The target is a bacterial HicB-like antitoxin domain-containing protein.

Target sequence: MKIFGYTAVVWKETEGYVSKCPELGVASCGDSFEDAVANLREAVELFLENAKQLNLLEDFEESLITKEKYTAHLEATIP

Starting nanobody, numbered sequentially along the chain: EVQLVESGGGLVQAGDSLRLSCTASGRTLLLSNVAWFRQAPGKEREFVSVINLYDGSTDYADSVRGRFSISADSAKNTVYLQMNSLKPEDTAVYYCAVANIQGVRRGYIRSLYDHWGQGTQVTVSS

Folding the sequences together gives this model.
Amino acid sequence: MKIFGYTAVVWKETEGYVSKCPELGVASCGDSFEDAVANLREAVELFLENAKQLNLLEDFEESLITKEKYTAHLEATIP
Amino acid sequence: EVQLVESGGGLVQAGDSLRLSCTASGRTLLLSNVAWFRQAPGKEREFVSVINLYDGSTDYADSVRGRFSISADSAKNTVYLQMNSLKPEDTAVYYCAVANIQGVRRGYIRSLYDHWGQGTQVTVSS
Repeated sequence: MKIFGYTAVVWKETEGYVSKCPELGVASCGDSFEDAVANLREAVELFLENAKQLNLLEDFEESLITKEKYTAHLEATIP
Repeated sequence: EVQLVESGGGLVQAGDSLRLSCTASGRTLLLSNVAWFRQAPGKEREFVSVINLYDGSTDYADSVRGRFSISADSAKNTVYLQMNSLKPEDTAVYYCAVANIQGVRRGYIRSLYDHWGQGTQVTVSS
């Protein structure tokens, strides 16, 4: 059994919550924050299973293994 | 960098057929959903069809179900939209989009897609 760490970024839209895993480019959604996170977890686990079946898992392992992950909230001004 | 290039649009008569192509570079589509969306002038971009290349599952908007068919050639990293029995209301710019979304159930949600093509114009005259 391998355990991979990954990040969920979640935001609210008009239709509900969108969730994304930046390490893998996986996306999901839900009617609540909790649903969006749970659905993303399911999508990531299936993505990793599918990547393993295709012998593509190694392409993603570095971003999953590193513990040096940071987030920043930034603002941009558009003239 | 990931790029999606659509082709195959044009001007046709009602009742005609067209086949659109979407070819990806910089990313394998084997782990992805690829969808077609379309945007008519003055309207919001709307879902047309989606395919999951891992399991081959598909879905369609009700307005195109039975007329349009989505398929893929994984070796060419290319997805096709066969559009039959075209109607004037099918006139739009057609965009392909890609995302790693498992299954096709949520494939209609455009904000989940992370890369988009430039679009190809389809015009259906009556």

Every structure and outcome here reflects how a computer model sees the interface, and none is a laboratory measurement.

## Variant 1: R106E and D114N

Both mutations fall in the nanobody's CDR3 loop, where R106 rests against target C29 and N39, and D114 grazes target G25. Predicted binding is essentially unchanged, so the starting design remains the current lead. E106 keeps only C29, while N114 hydrogen-bonds to target K20 and the G25 backbone. Reversing the charge at 106 without a net penalty suggests the arginine is dispensable.

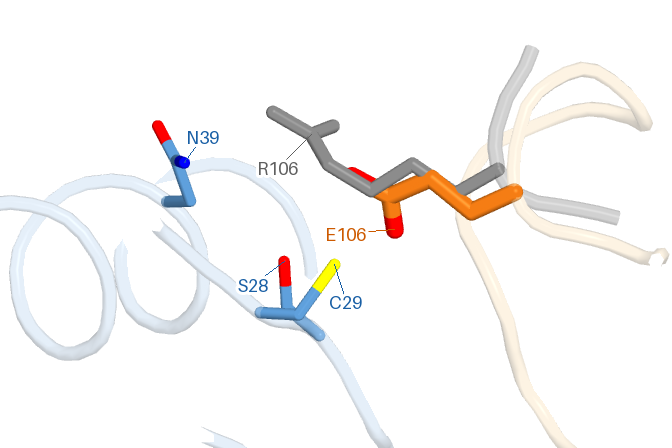
R106E near target S28, C29 and N39, with the old side chain gray, the new one orange and target residues blue. These views use one predicted model apiece and draw its polar contacts as dashes; the description keeps to bonds found in a majority of the models.

## Variant 2: L112I and D114E

CDR3's L112 lies across target strand residues V18, A27, S28 and C29, while D114 has just its light touch on G25. This variant ranks lower. E114 forms a salt bridge with target K20, but I112 retains only A27, and the backbone hydrogen bond from binder N100 to A27 disappears. Isoleucine branches closer to the backbone than leucine and may fit this surface poorly.

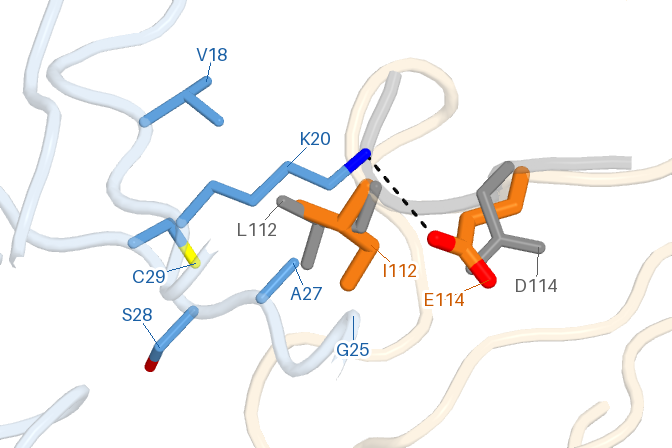
L112I and D114E with target V18, K20, G25 and A27 to C29.

## Variant 3: Y54L and N100T

In CDR2, Y54 leans on N50 and L54 of a target helix. In CDR3, N100 packs against target G25, V26 and F47 and hydrogen-bonds to the backbones of L24 and A27. Predicted binding weakens. The new leucine reaches only N50, and the threonine loses L24 and G25, so either smaller side chain could be responsible.

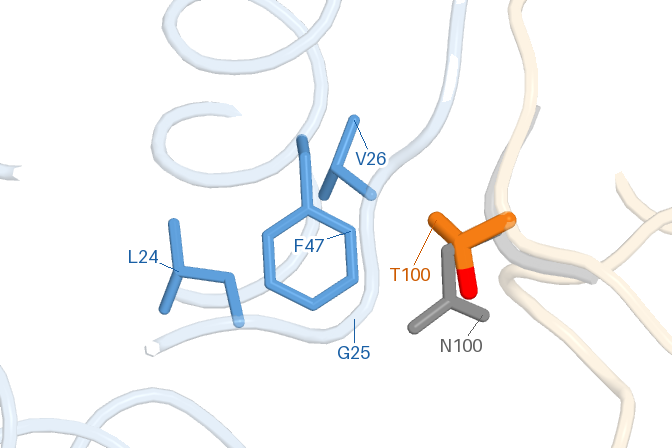
N100T beside target L24, G25, V26 and F47.

## Variant 4: L31F and L112Q

CDR1's L31 nestles into a largely hydrophobic patch formed by target F47, N50, A51, L54, L56 and F60. L112 covers V18 and A27 to C29 on the target's strands. The ranking falls sharply, and the model cannot place the nanobody reliably. Phenylalanine may crowd the patch, or polar glutamine may be a poor partner for the strands.

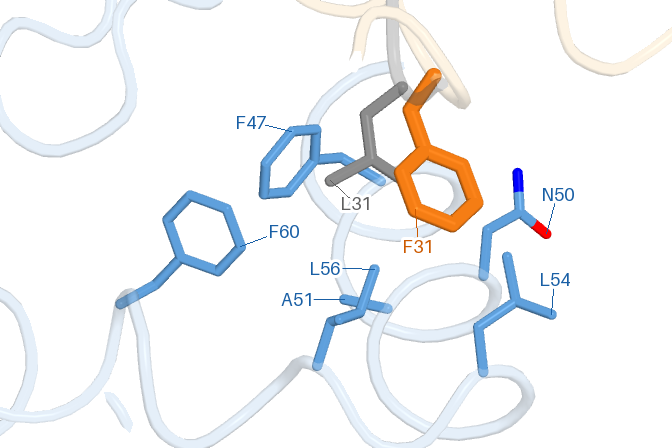
L31F among target F47, N50, A51, L54, L56 and F60.

## Variant 5: L31I and Y54R

L31 and Y54 share target N50 and L54, with the leucine also filling the patch around F47. The variant ranks below the current lead. The nanobody shifts, leaving I31 without a stable contact and R54 just brushing F47. Binder R27 and R106 form salt bridges with target D59 and D31, but these apparently cannot replace the original packing.

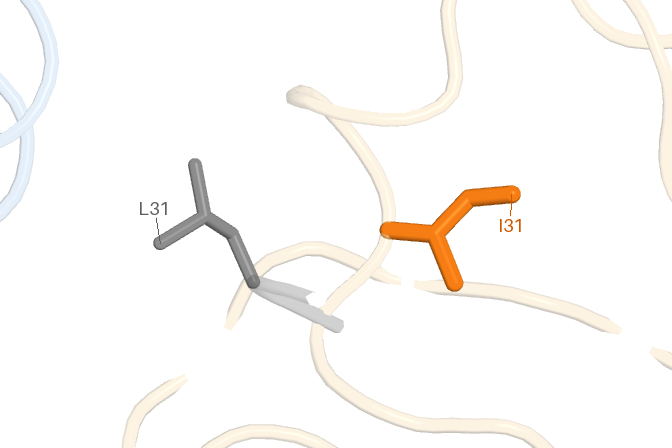
L31I, with the old binder overlaid on the new pose and no target residue near enough to draw.

## Variant 6: Y54S and L112N

Small polar residues replace Y54, which touches target N50 and L54, and L112, which spans V18 and A27 to C29. Predicted binding is much weaker, with no dependable pose. Stripping nonpolar surface from two separate contact areas is a plausible cause.

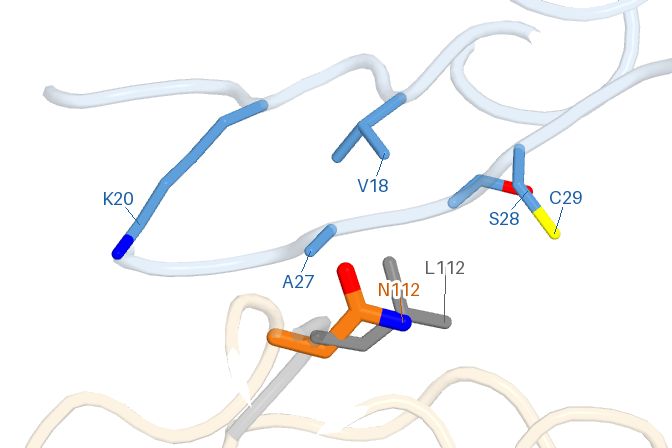
L112N with target V18, K20, A27, S28 and C29.

## Variant 7: N100F and S111N

N100 sits by target L24 to A27 and F47. Further along CDR3, S111 hydrogen-bonds to target E13 and, through a backbone bond, to K20. Together the mutations rank lower. N111 preserves both bonds, while F100 gives up the L24 hydrogen bond and the G25 contact. That points tentatively to position 100, where phenylalanine lacks asparagine's hydrogen-bonding amide.

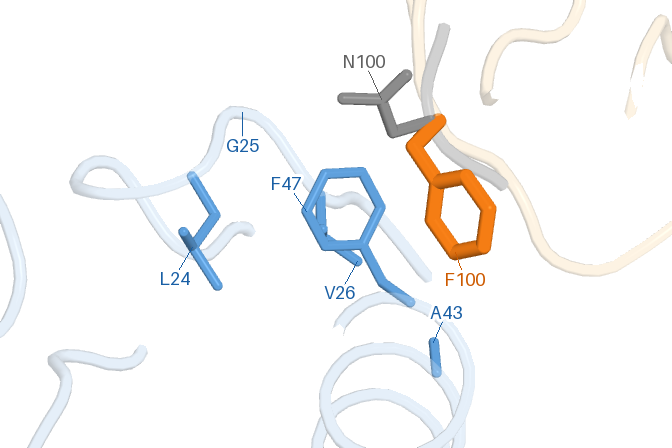
N100F near target L24, G25, V26, A43 and F47.

## Variant 8: Y54V and S111R

Here the mutations replace Y54, on target N50 and L54, and S111, bonded to E13 and K20. The result ranks far lower, and its docking is uncertain. Valine may be too short to reach the helix, and arginine may be too large despite the acidic E13 nearby.

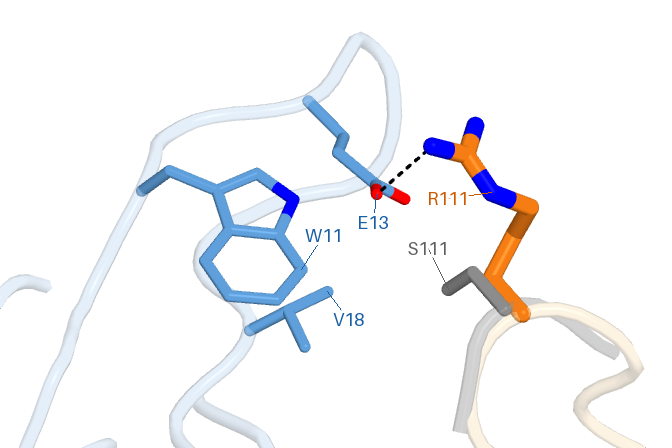
S111R next to target W11, E13 and V18.

## Variant 9: Q102L and Y113K

CDR3's Q102 packs along target helix residues A43, L46 and F47 and hydrogen-bonds to N50, whereas Y113 only skims target K20. Predicted binding drops steeply, and no convincing pose emerges. Leucine removes the polar tip at 102, and K113 could be repelled by K20, but the two effects cannot be separated.

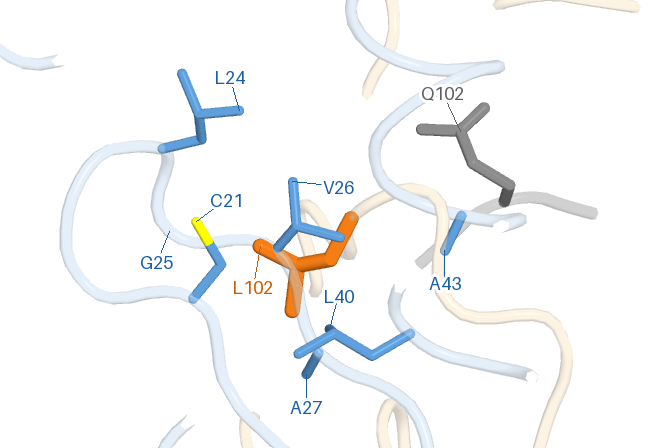
Q102L overlaid on the earlier pose, with target residues including L24 to A27, L40 and A43.

## Variant 10: N33Q and I101F

N33 in CDR1 has no consistent target contact, and I101 in CDR3 only brushes A27. The pair ranks lower. Neither new residue gains a contact, while binder N100 loses its backbone bond to A27, Q102 loses A43 and L112 loses V18. CDR3 seems to settle differently, though the contacts do not reveal which mutation moves it.

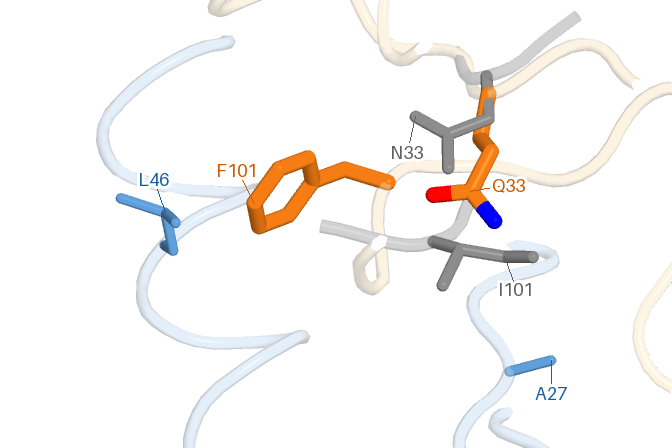
I101F and N33Q with target A27 and L46.

## Variant 11: R106W and S111G

R106 contacts target C29 and N39, and S111 bonds to E13 and K20. The ranking holds about level, so the current lead stays. W106 lies on C29 and G30, binder I109 picks up C29, and G111 keeps only the backbone bond to K20. The bond to E13 is either expendable or offset by the new packing.

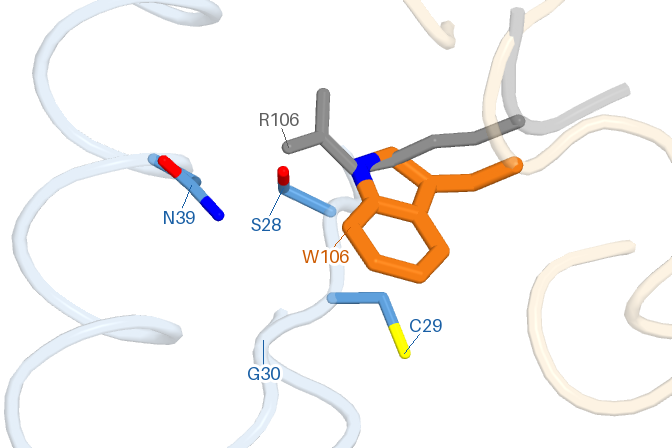
R106W beside target S28, C29, G30 and N39.

## Variant 12: I101L and R106S

I101 is in marginal contact with target A27, and R106 reaches C29 and N39. Predicted binding is stronger, and this variant becomes the current lead, carrying both mutations forward. L101 packs against A27, and S106 hardly meets C29. Binder I109 now rests on C29, although L112 loses S28. Closer packing at 101 may help, as may shedding a long, flexible arginine.

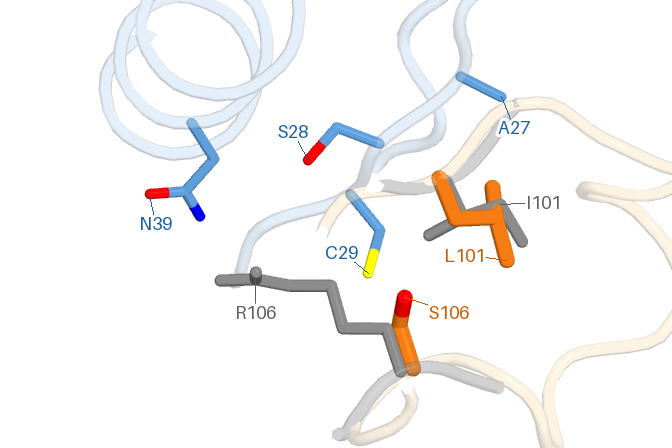
R106S and I101L with target A27, S28, C29 and N39.

## Variant 13: I109R and S111Y

In the new lead's CDR3, I109 sits on target C29, and S111 still bonds to E13 and K20. This combination ranks lower. R109 keeps C29 and adds a salt bridge to target E15. Y111 retains the K20 bond but packs against E13 instead of hydrogen-bonding to it. Since glycine also lost that bond without a net cost, added bulk is perhaps the likelier problem.

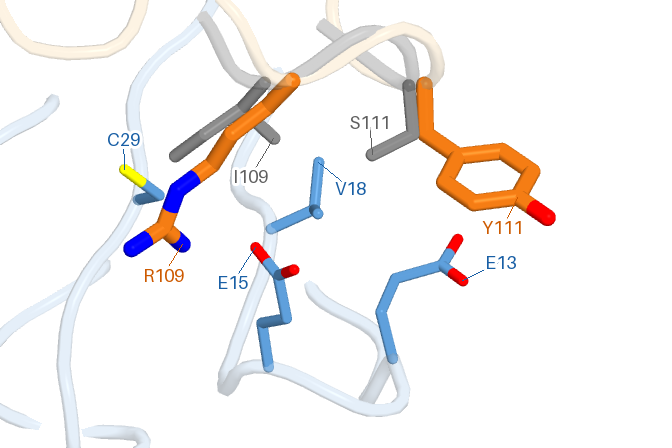
S111Y and I109R with target E13, E15, V18 and C29.

## Variant 14: L31I and Q102Y

L31 occupies the target's hydrophobic patch, and Q102 in the current lead lies along A43 and L46. Predicted binding is far weaker, and the pose is unresolved. This echoes the earlier trouble with L31I and suggests that leucine's shape matters, though a rigid ring at 102 could also interfere.

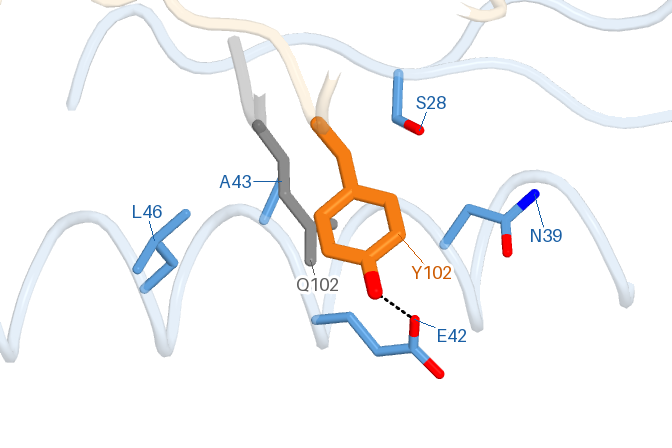
Q102Y near target S28, N39, E42, A43 and L46.

## Variant 15: L101F and Q102K

These CDR3 neighbors face different surfaces: L101 touches target A27, and Q102 touches A43 and L46. The variant ranks higher and takes over as the current lead, with both mutations kept. K102 maintains the helix packing and adds a salt bridge to target E42. F101 only grazes A27, binder N100 loses its L24 bond and G25 packing, and L112 loses V18. Lysine's nonpolar stem and charged tip are the likeliest source of the gain, although neither mutation is tested alone.

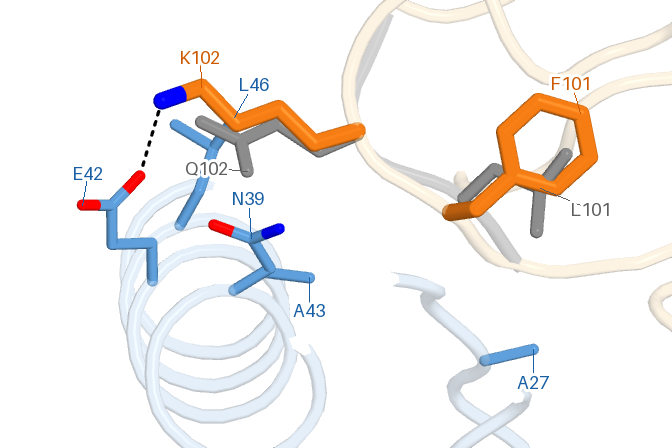
Q102K and L101F with target A27, N39, E42, A43 and L46.

## Variant 16: L31F and Y54R

L31 still fills its patch, and Y54 now hydrogen-bonds to target N50 and Q53 as well as packing on N50 and L54. The ranking plunges, with no trustworthy placement of the nanobody. Extra bulk at 31 and a charge in place of the ring at 54 could each disrupt this shared surface.

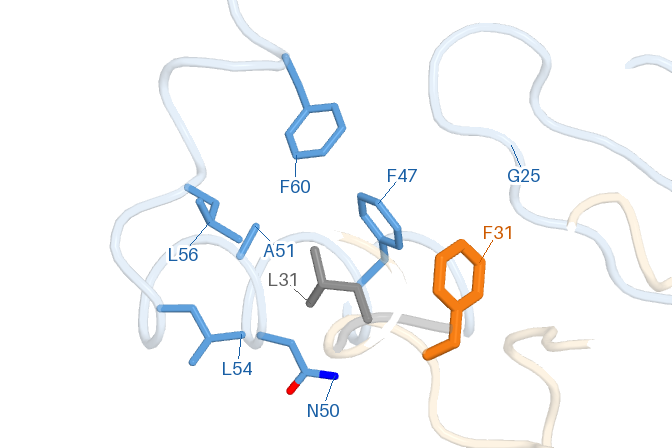
L31F with target residues including F47, N50, A51, L54, L56 and F60.

## Variant 17: L31Y and L112P

L31 lies in the patch around target F47, while L112 now contacts A27 and S28. Predicted binding weakens greatly, and the model settles on no clear pose. Tyrosine would push a large ring and a hydroxyl into a greasy site, and proline may distort CDR3.

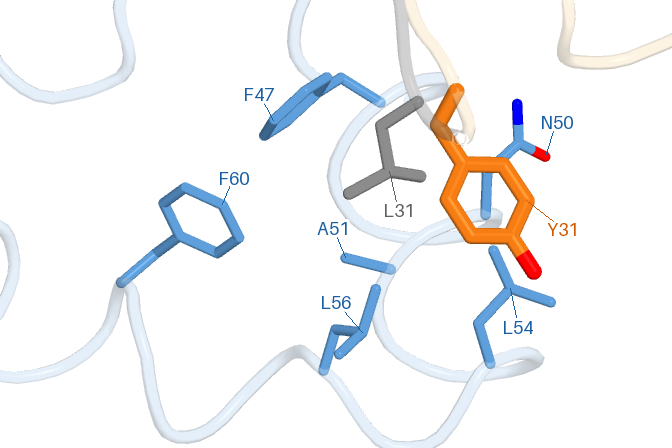
L31Y overlaid on the earlier pose, among target F47, N50, A51, L54, L56 and F60.

## Variant 18: Y54R and F101V

Y54 engages target N50, Q53 and L54, whereas F101 has only slight contact with A27. This variant ranks much lower and lacks a reliable pose. Losing the tyrosine is the stronger suspect, since every variant replacing it falls behind, but valine may also change how CDR3 folds.

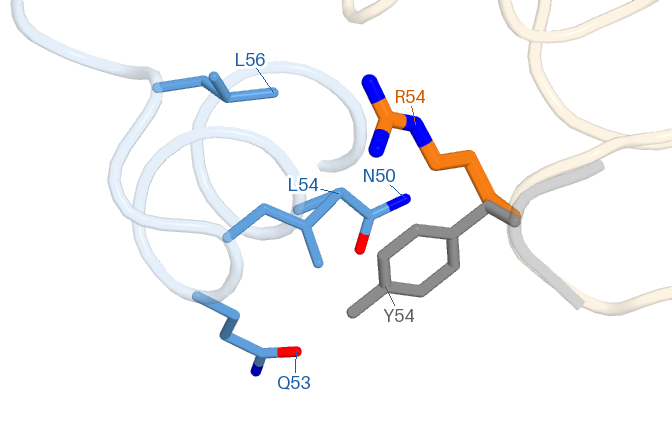
Y54R overlaid on the earlier pose, with target N50, Q53, L54 and L56.

## What this target wants

Variant 15 is the best design overall, differing from the start by I101F, Q102K and R106S. It ranks far above the starting nanobody, and its interface is predicted with confidence.

Final sequence: EVQLVESGGGLVQAGDSLRLSCTASGRTLLLSNVAWFRQAPGKEREFVSVINLYDGSTDYADSVRGRFSISADSAKNTVYLQMNSLKPEDTAVYYCAVANFKGVRSGYIRSLYDHWGQGTQVTVSS

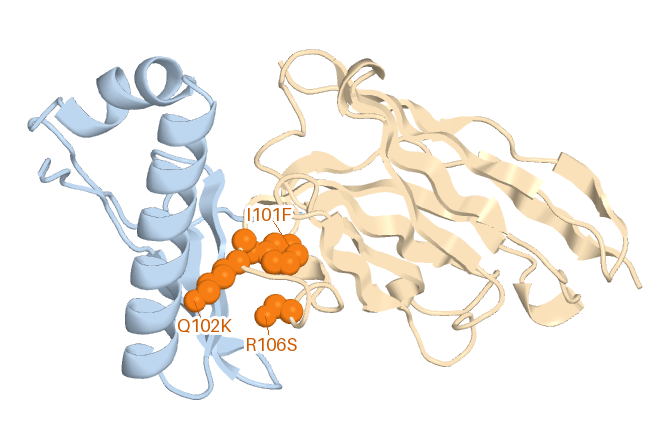
The final complex, with the target pale blue, the binder pale orange and side chains that differ from the start as orange spheres.

On the target's helices, the predictions favor leucine at binder position 31 for the hydrophobic patch around F47, and tyrosine at 54 to combine packing with hydrogen bonds to N50 and Q53. At 102 they favor lysine, long enough to lie along A43 and L46 and pair with E42.

On the target's strands, they favor asparagine at 100, bonding to the G25 and A27 backbones, and leucine at 112 over A27 and S28. Isoleucine at 109 covers C29, and a small residue at 111 suits the spot by E13 and K20. Position 106 looks permissive, and both leucine and phenylalanine at 101 appear in improved designs.

Because the mutations come in pairs, these preferences are inferences. The predictions argue against aromatic or beta-branched residues at 31, replacing Y54 or L112, and bulk at 111. They also give little reason to chase salt bridges at the expense of the existing fit, since several variants gain one and still rank lower.